The target is protein-glutamine gamma-glutamyltransferase from Bacillaceae.

Target sequence: MGNEMIQIAGRPYQNLNSLNLDNLENGIANKMADANTVYSYPSQKDFLFELRYRKHMIESSKQMSEGKAVFTTFAYAACNPACWNLTGAGGFMLKDGVNPSDAITDIFTNSQQYAFECATACVILFYHAVLKTISRPDFNRLFQNLYLYSWHTDPDLGLHTFYGDHILPGDVVYFSNPDYSQENPWYRGENAVLMEDGRYFGHGLGIMTGDEIIDFLNEMRREGSSQPAYLTNLITRLSFNSTAGYGVSQWSRQKKHHWVAHHNKDSISRMRYQRYLYKGHSSQR

Starting minibinder sequence: MKELKKERRFLRRWIRSTKRSIRDLRAEFPGSKDPQVLEYLEFLLEDLAELQINLRDVEEEIARRQ

Predicted complex (target, then binder):
Amino acid sequence: MGNEMIQIAGRPYQNLNSLNLDNLENGIANKMADANTVYSYPSQKDFLFELRYRKHMIESSKQMSEGKAVFTTFAYAACNPACWNLTGAGGFMLKDGVNPSDAITDIFTNSQQYAFECATACVILFYHAVLKTISRPDFNRLFQNLYLYSWHTDPDLGLHTFYGDHILPGDVVYFSNPDYSQENPWYRGENAVLMEDGRYFGHGLGIMTGDEIIDFLNEMRREGSSQPAYLTNLITRLSFNSTAGYGVSQWSRQKKHHWVAHHNKDSISRMRYQRYLYKGHSSQR
Amino acid sequence: MKELKKERRFLRRWIRSTKRSIRDLRAEFPGSKDPQVLEYLEFLLEDLAELQINLRDVEEEIARRQ
């Protein structure tokens, strides 16, 4: 197995077997080892942290897929009012006195009370995977004032986007649909988590191959379109500078872009929809 | 009211962050004609416009309740 692309403390790491990794963690480590880019960590602890986080990202994606949370637009967003205040934009603002860890967990344990769109789904997965990886006291200390709305995140989450051609399980990627039908603007694209088996989880679509996602998005194009949907080179990951404690994340060595913001942007906000109804206009949009 | 003022603070902060992302993307790929870069820039600009509308809505609601 080629492991020269994994470096710990500046040295090639050649003995993955000594780490007692489970099958999923081994699969991720092997993809890193076979990459055409270097994955460098200041310590073995930092490397293991990333593997465990990525495992939890995949497990959280499966839990969301199997749960009852509904895909919807910001106009129809819903949350458990015991944990969250629903804002005029359709976001979920953490209620005063509620622990962030409890509120994030609630999205999975009481999933029938939640409805959100795909960018918010990705952010929820990022928070939940981190929660499963670090202690609850550390999570609650780092993320005291959560607001879940599209790609908005606490800076300590370390969310960043860059162009790349090597994806790992637990990464979020973006499928673009340039010729999408304006009747279904939420299919302008799809944010999806790469799963351990090479399929993708998209909130609202489920777990599919990349070709299945592309075929689905192509069906959502306007009449007469010939420009196909496609997988972009955008990758969204976490940097673990805050969540891993002392480590500088391998991802901080790659060029960074700000957050991925590919979602149903033509959807009216909850507040504007309610104001439209108040002024006597039709709600047929 | 306290919830609206919290939302205003988050929106202001996120608008600053989005403006920084736009600046950084333009600096990384100056004059780029790459369709993916242009599409991503378009999405960031659209997000900024949506955030500014949301901020205006929140500010108007705060003013109306005062």
């Amino acid at each position: 197995m080629g492991n020269e692309m994994i470096q710990i403390a500046g040295r090639p790491y050649q003995n993955l077997n000594s780490l007692n990794l489970d099958n999923l963690e081994n699969g991720i480590a092997n993809k890193m080892a076979d990459a055409n880019t270097v994955y460098s960590y200041p310590s073995q602890k930092d490397f293991l942290f990333e593997l465990r986080y990525r495992k939890h990202m995949i497990e959280s994606s499966k839990q969301m897929s199997e749960g009852k949370a509904v895909f919807t637009t910001f106009a129809y967003a819903a949350c458990n009012p015991a944990c969250w205040n629903l804002t005029g934009a359709g976001g979920f603002m953490l209620k005063d006195g509620v622990n962030p860890s409890d509120a994030i967990t609630d999205i999975f344990t009481n999933s029938q009370q939640y409805a959100f769109e795909c960018a918010t789904a990705c952010v929820i997965l990022f928070y939940h995977a981190v929660l499963k990886t670090i202690s609850r006291p550390d999570f609650n200390r780092l993320f005291q004032n959560l607001y879940l709305y599209s790609w908005h995140t606490d800076p300590d989450l370390g969310l960043h986007t860059f162009y790349g051609d090597h994806i790992l399980p637990g990464d979020v990627v973006y499928f673009s649909n340039p010729d999408y039908s304006q009747e279904n603007p939420w299919y302008r694209g799809e944010n999806a988590v790469l799963m351990e088996d090479g399929r993708y989880f998209g909130h609202g679509l489920g777990i599919m191959t990349g070709d299945e996602i592309i075929d689905f998005l192509n069906e959502m194009r306007r009449e007469g379109s010939s420009q196909p949907a496609y997988l972009t080179n955008l990758i969204t990951r976490l940097s673990f500078n805050s969540t891993a404690g002392y480590g500088v994340s391998q991802w901080s060595r790659q060029k960074k872009h700000h957050w991925v913001a590919h979602h149903n942007k033509d959807s009216i906000s909850r507040m504007r929809y309610q104001r439209y109804l108040y002024k006597g206009h039709s709600s047929q949009r | 009211m306290k919830e609206l003022k919290k939302e205003r603070r988050f929106l202001r902060r996120w608008i600053r962050s989005t403006k920084r992302s736009i600046r950084d993307l333009r600096a990384e790929f100056p004059g780029s004609k790459d369709p993916q870069v242009l599409e991503y820039l378009e999405f960031l600009l659209e997000d900024l416009a949506e955030l500014q509308i949301n901020l205006r809505d929140v500010e108007e609601e705060i003013a109306r309740r005062q």

All structures and effects on binding described here are computed predictions, not laboratory measurements.

## Variant 1: positions 7 and 50

The starting design, the first template, receives Glu7→Asn and Glu50→Ile. Glu7, in helix 1, rests against target Thr87 and Met93, while Glu50, in helix 2, hydrogen-bonds to target Tyr149. The pair is predicted to make binding much weaker and is dropped. Asn7 only grazes its partners, Ile50 trades the hydrogen bond for contact with target His263, and the binder shifts. Either loss could be responsible.

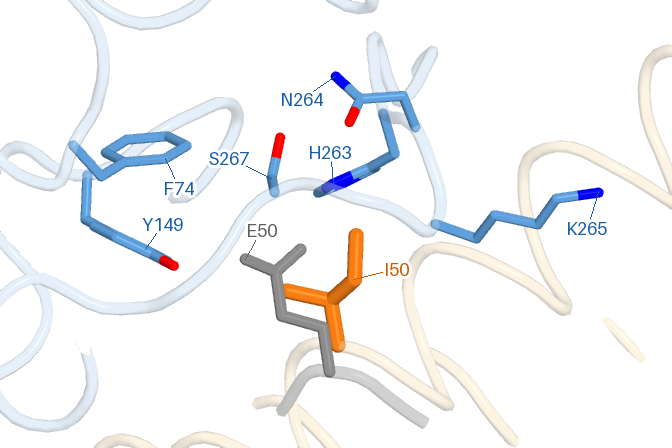
Glu50→Ile near target Tyr149 and His263, with the old side chain gray, the new one orange and target residues blue. Only one of the repeated predictions is pictured each time, with dashes for its possible hydrogen bonds; the text counts only contacts that most of the models share.

## Variant 2: positions 33 and 40

Lys33→Glu changes a loop residue with no lasting target contact. Tyr40→Gln removes a helix 2 ring that touches target Leu234 and Val260 and hydrogen-bonds to the Trp259 backbone. The predicted consequence is strengthened binding, and this variant becomes the template. Gln40 keeps only Leu234, while binder Leu44 and Trp14 gain contact with target Trp259 and Ser150, respectively. A slimmer residue may let the helices settle, although the loop's charge reversal could also contribute.

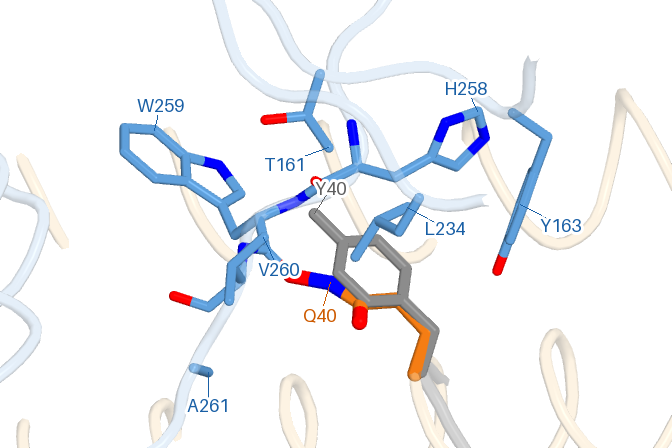
Tyr40→Gln beside target Leu234, Trp259 and Val260.

## Variant 3: positions 7 and 39

Glu7→Phe and Glu39→Gln alter a contact with target Thr87 and a helix 2 hydrogen bond to target Ser176, respectively. In the model they render the binder far less sticky toward the target, so the template stands. Phe7 spreads across target Thr87, Gly88, Ala89 and Tyr147, but Gln39 finds no stable partner. The lost hydrogen bond may outweigh the added packing.

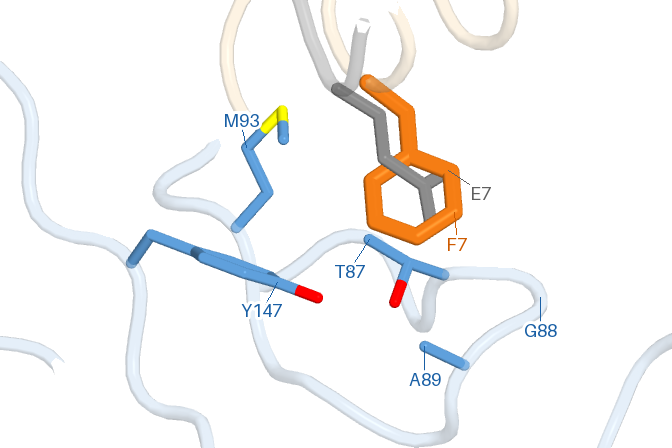
Glu7→Phe among target Thr87, Gly88, Ala89 and Tyr147.

## Variant 4: positions 3 and 29

Glu3→Lys changes a helix 1 residue touching target Asn85, and Phe29→Ile replaces a loop ring lying against target Tyr163. The computed effect is strongly unfavorable for binding, and neither is kept. Lys3 still reaches Asn85, whereas Ile29 loses Tyr163. The missing aromatic contact is a plausible cause, though the charge reversal cannot be excluded.

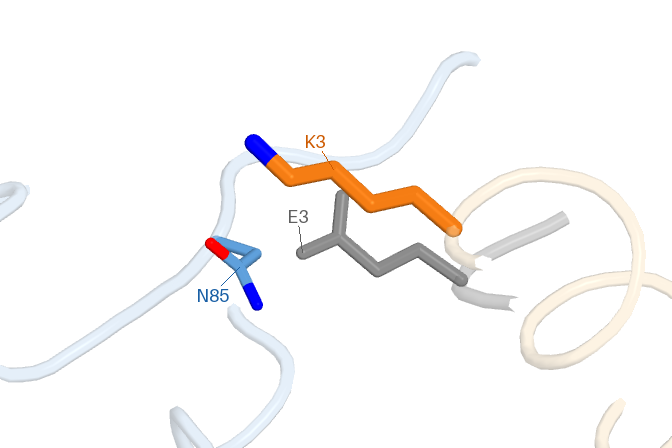
Glu3→Lys next to target Asn85.

## Variant 5: positions 10 and 65

Phe10→His is paired with Arg65→Gln. Phe10, in helix 1, sits among target Met93, Asn145, Tyr147 and His152, while Arg65, near the C-terminus, has no consistent partner. The pair makes predicted binding stronger and enters the template. His10 retains most of the packing and adds hydrogen bonds to target His152 and the Asn145 backbone. A ring with polar nitrogens probably suits this partly polar site, although its effect is not separated from that of Gln65.

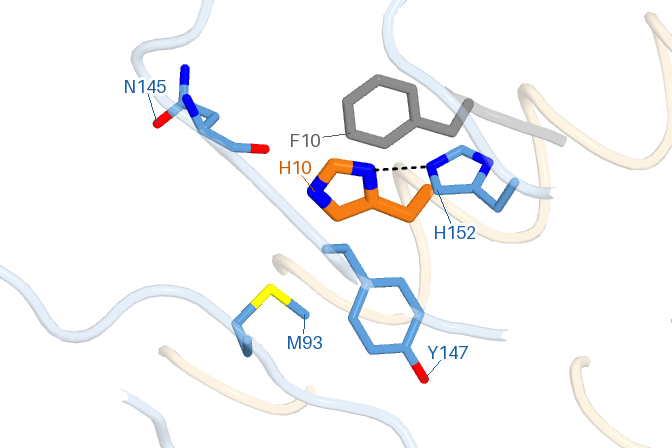
Phe10→His amid target Met93, Asn145, Tyr147 and His152.

## Variant 6: positions 29 and 50

Phe29→Leu removes the ring touching target Tyr163 and Trp259, and Glu50→Asp shortens an acid that now only brushes target Tyr149. The expected consequence is greatly weakened binding, and both are discarded. Leu29 disengages and Asp50 scarcely reaches target Lys265. The binder shifts, and its Gln36 loses target Tyr230, Thr232 and Asn233. A second aliphatic residue missing Tyr163 suggests that position 29 needs a ring, though neither replacement is tested alone.

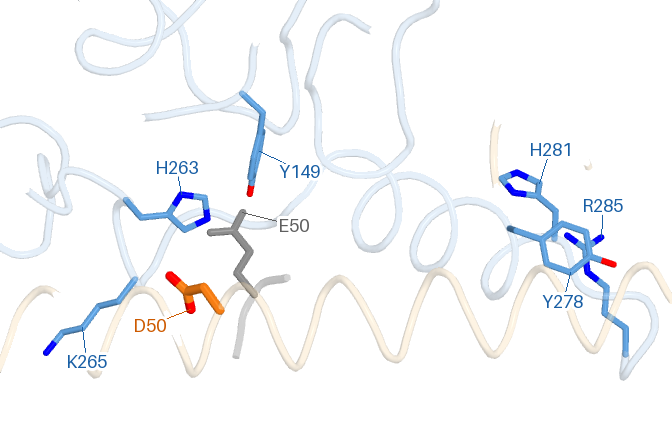
Glu50→Asp near target Tyr149, His263 and Lys265.

## Variant 7: position 46

Glu46→Asp shortens a helix 2 residue that forms a salt bridge with target Arg188. It is predicted to leave the binder less sticky, so glutamate stays. Asp46 keeps the bridge, but binder Glu42 loses its own to the same arginine. Glutamate's extra methylene probably lets both acids engage Arg188 at once.

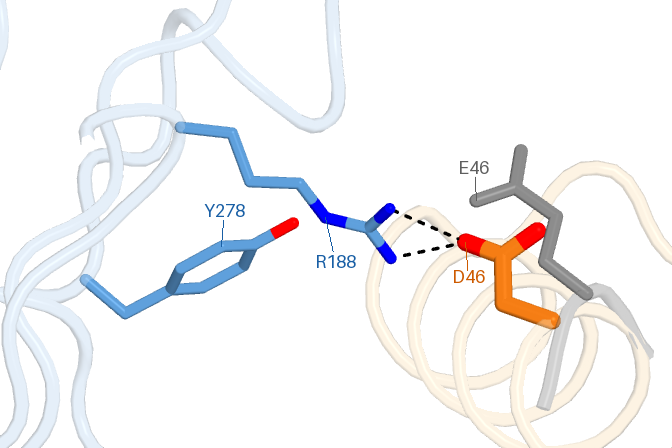
Glu46→Asp with target Arg188 and Tyr278.

## Variant 8: positions 28 and 43

Glu28→Tyr changes a helix 1 residue touching target Trp259, and Phe43→Val removes a helix 2 ring set against target Tyr174 and Arg188. The modelled effect on binding is highly unfavorable, leaving the template unchanged. Tyr28 merely skims target His257, and Val43 meets target His262 instead of the former partners. Valine is probably too small to cover the tyrosine and arginine, although losing the Trp259 contact may also matter.

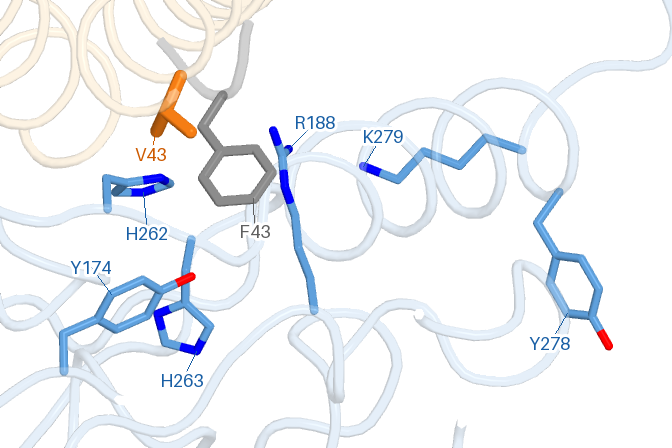
Phe43→Val near target Tyr174, Arg188 and His262.

## Variant 9: position 14

Trp14→Phe shrinks a helix 1 ring lying along target Tyr149, Ser150, Trp151 and His152. This substitution is predicted to make binding stronger and is carried forward. Phe14 contacts target Tyr147 and His152, and the binder repositions. Its Glu3 and Glu7 reach target Met93 and its Lys6 hydrogen-bonds to the backbone of target Leu94, while His10 gives up both hydrogen bonds. The smaller ring seems to let the start of helix 1 seat more closely.

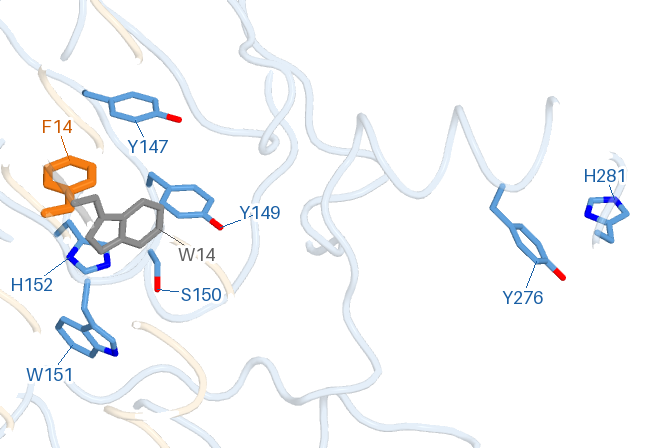
Trp14→Phe beside target Tyr147, Tyr149 and His152.

## Variant 10: positions 39 and 60

Glu39→Trp replaces the hydrogen-bond partner of target Ser176, and Glu60→Asp shortens a helix 2 residue in faint contact with target Arg275. The computed consequence is weakened binding, and neither is adopted. Trp39 leans on target Tyr174 and Thr232, while Asp60 has no regular partner. As in variant 3, new packing apparently fails to repay the lost Ser176 bond, though Asp60 may share the cost.

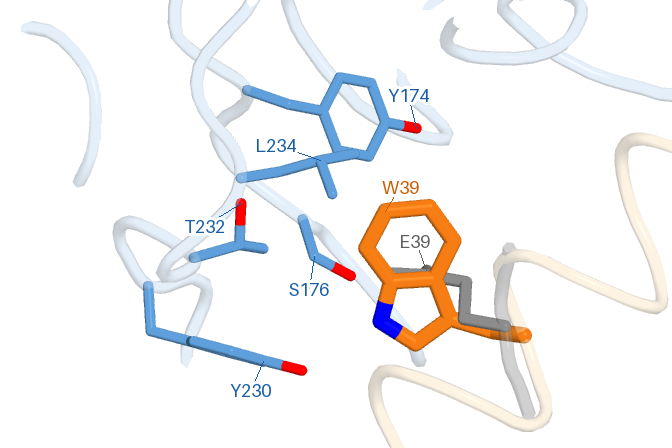
Glu39→Trp near target Tyr174, Ser176 and Thr232.

## Variant 11: position 44

Leu44→Met alters a helix 2 residue that just grazes target His258. It renders the modelled binder about as sticky as before, and the template keeps leucine. Met44 only brushes target Trp259, so both hydrophobic side chains probably contribute little.

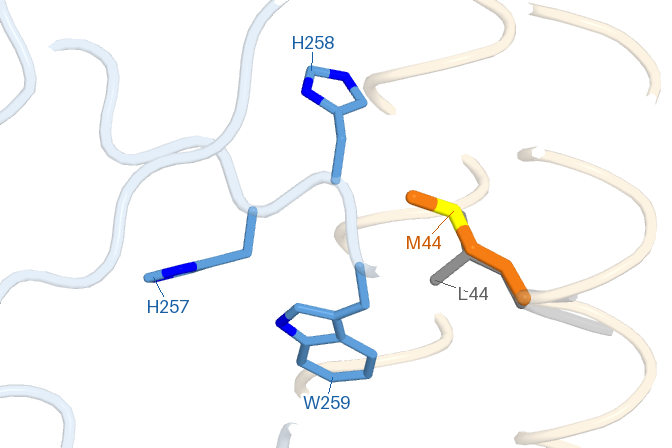
Leu44→Met alongside target His257, His258 and Trp259.

## Variant 12: position 54

Asn54→Tyr enlarges a helix 2 residue that touches target Ala89 and hydrogen-bonds to target Tyr149 and Arg272. The predicted effect is roughly neutral for binding, so asparagine remains. Tyr54 hydrogen-bonds to target Thr87 and Tyr147 and lies against Ala89, Tyr147 and Tyr149. One set of interactions appears to replace another of similar value.

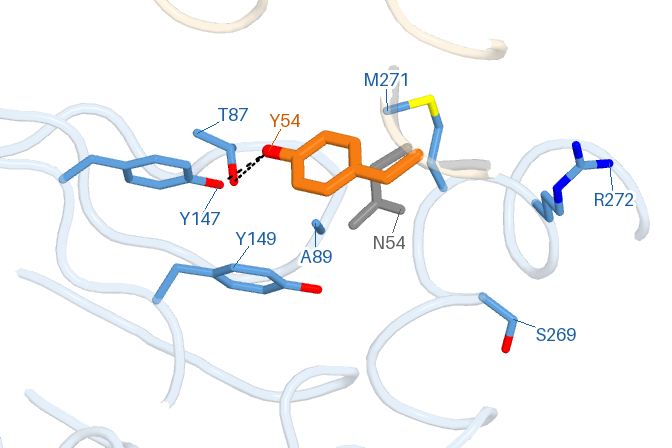
Asn54→Tyr among target Thr87, Tyr147, Tyr149 and Arg272.

## Variant 13: positions 7 and 44

Glu7→Tyr changes the residue resting on target Thr87 and Met93, and Leu44→Met revisits the slight contact with target His258. Together they make predicted binding little different and are not retained. Tyr7 adds target Tyr147 and Met44 settles against target Trp259, but binder Asn54 loses both hydrogen bonds, so gains and losses may cancel. Tolerance of a ring at position 7 points toward Glu39→Gln as the greater liability in variant 3.

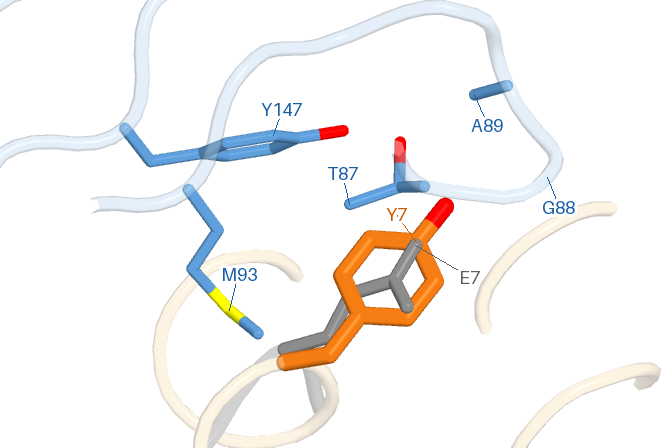
Glu7→Tyr beside target Thr87, Met93 and Tyr147.

## Variant 14: positions 3 and 25

Glu3→Trp and Leu25→Pro both fall in helix 1. Glu3 hydrogen-bonds to target Asn85, touches Met93 and lies near the like-charged Asp96, while Leu25 hardly reaches target His257. The pair is expected to make binding weaker and is set aside. Trp3 covers Asn85 and Met93 without the hydrogen bond, Pro25 meets target Trp259, and binder Lys6 loses its bond to target Leu94. The lost bonds or proline's tendency to disrupt helices could explain the result.

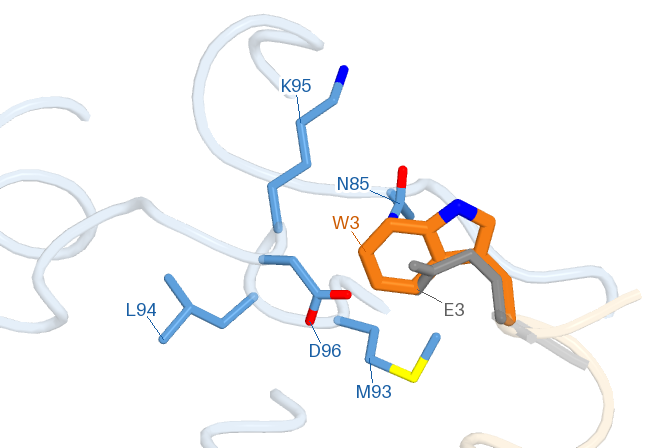
Glu3→Trp near target Asn85, Met93 and Asp96.

## The resulting design

Variant 9 is the best overall, with much stronger predicted binding than the start and a confidently modelled interface. It carries Phe10→His, Trp14→Phe, Lys33→Glu, Tyr40→Gln and Arg65→Gln.

Final sequence: MKELKKERRHLRRFIRSTKRSIRDLRAEFPGSEDPQVLEQLEFLLEDLAELQINLRDVEEEIARQQ

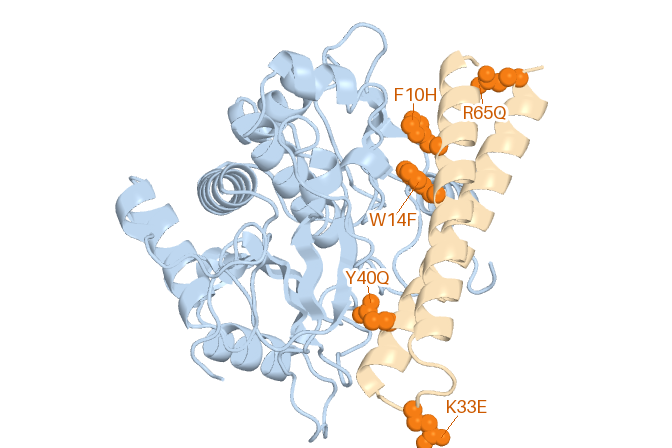
The final complex, with the target pale blue, the binder pale orange and side chains that differ from the start as orange spheres.

## What the predictions favor

In binder helix 1, the predictions favor modest rings near target Tyr147: histidine at position 10 and phenylalanine at 14, the only gain traced to a single substitution. In the loop, they favor Phe29 against target Tyr163, which binder Gln36 and Val37 also contact.

In helix 2, they favor Glu39 for hydrogen bonding to target Ser176, glutamine at 40, and Phe43 against target Tyr174 and Arg188, with binder Glu42 and Glu46 both pairing with that arginine. Binder positions 7 and 54 accept tyrosine and 44 accepts methionine, but without predicted benefit.

The clearest change to avoid is shortening binder Glu46. Paired substitutions also argue, less directly, against aliphatic residues at 29 or 43, replacing Glu3, Glu39 or Glu50, and placing proline in helix 1.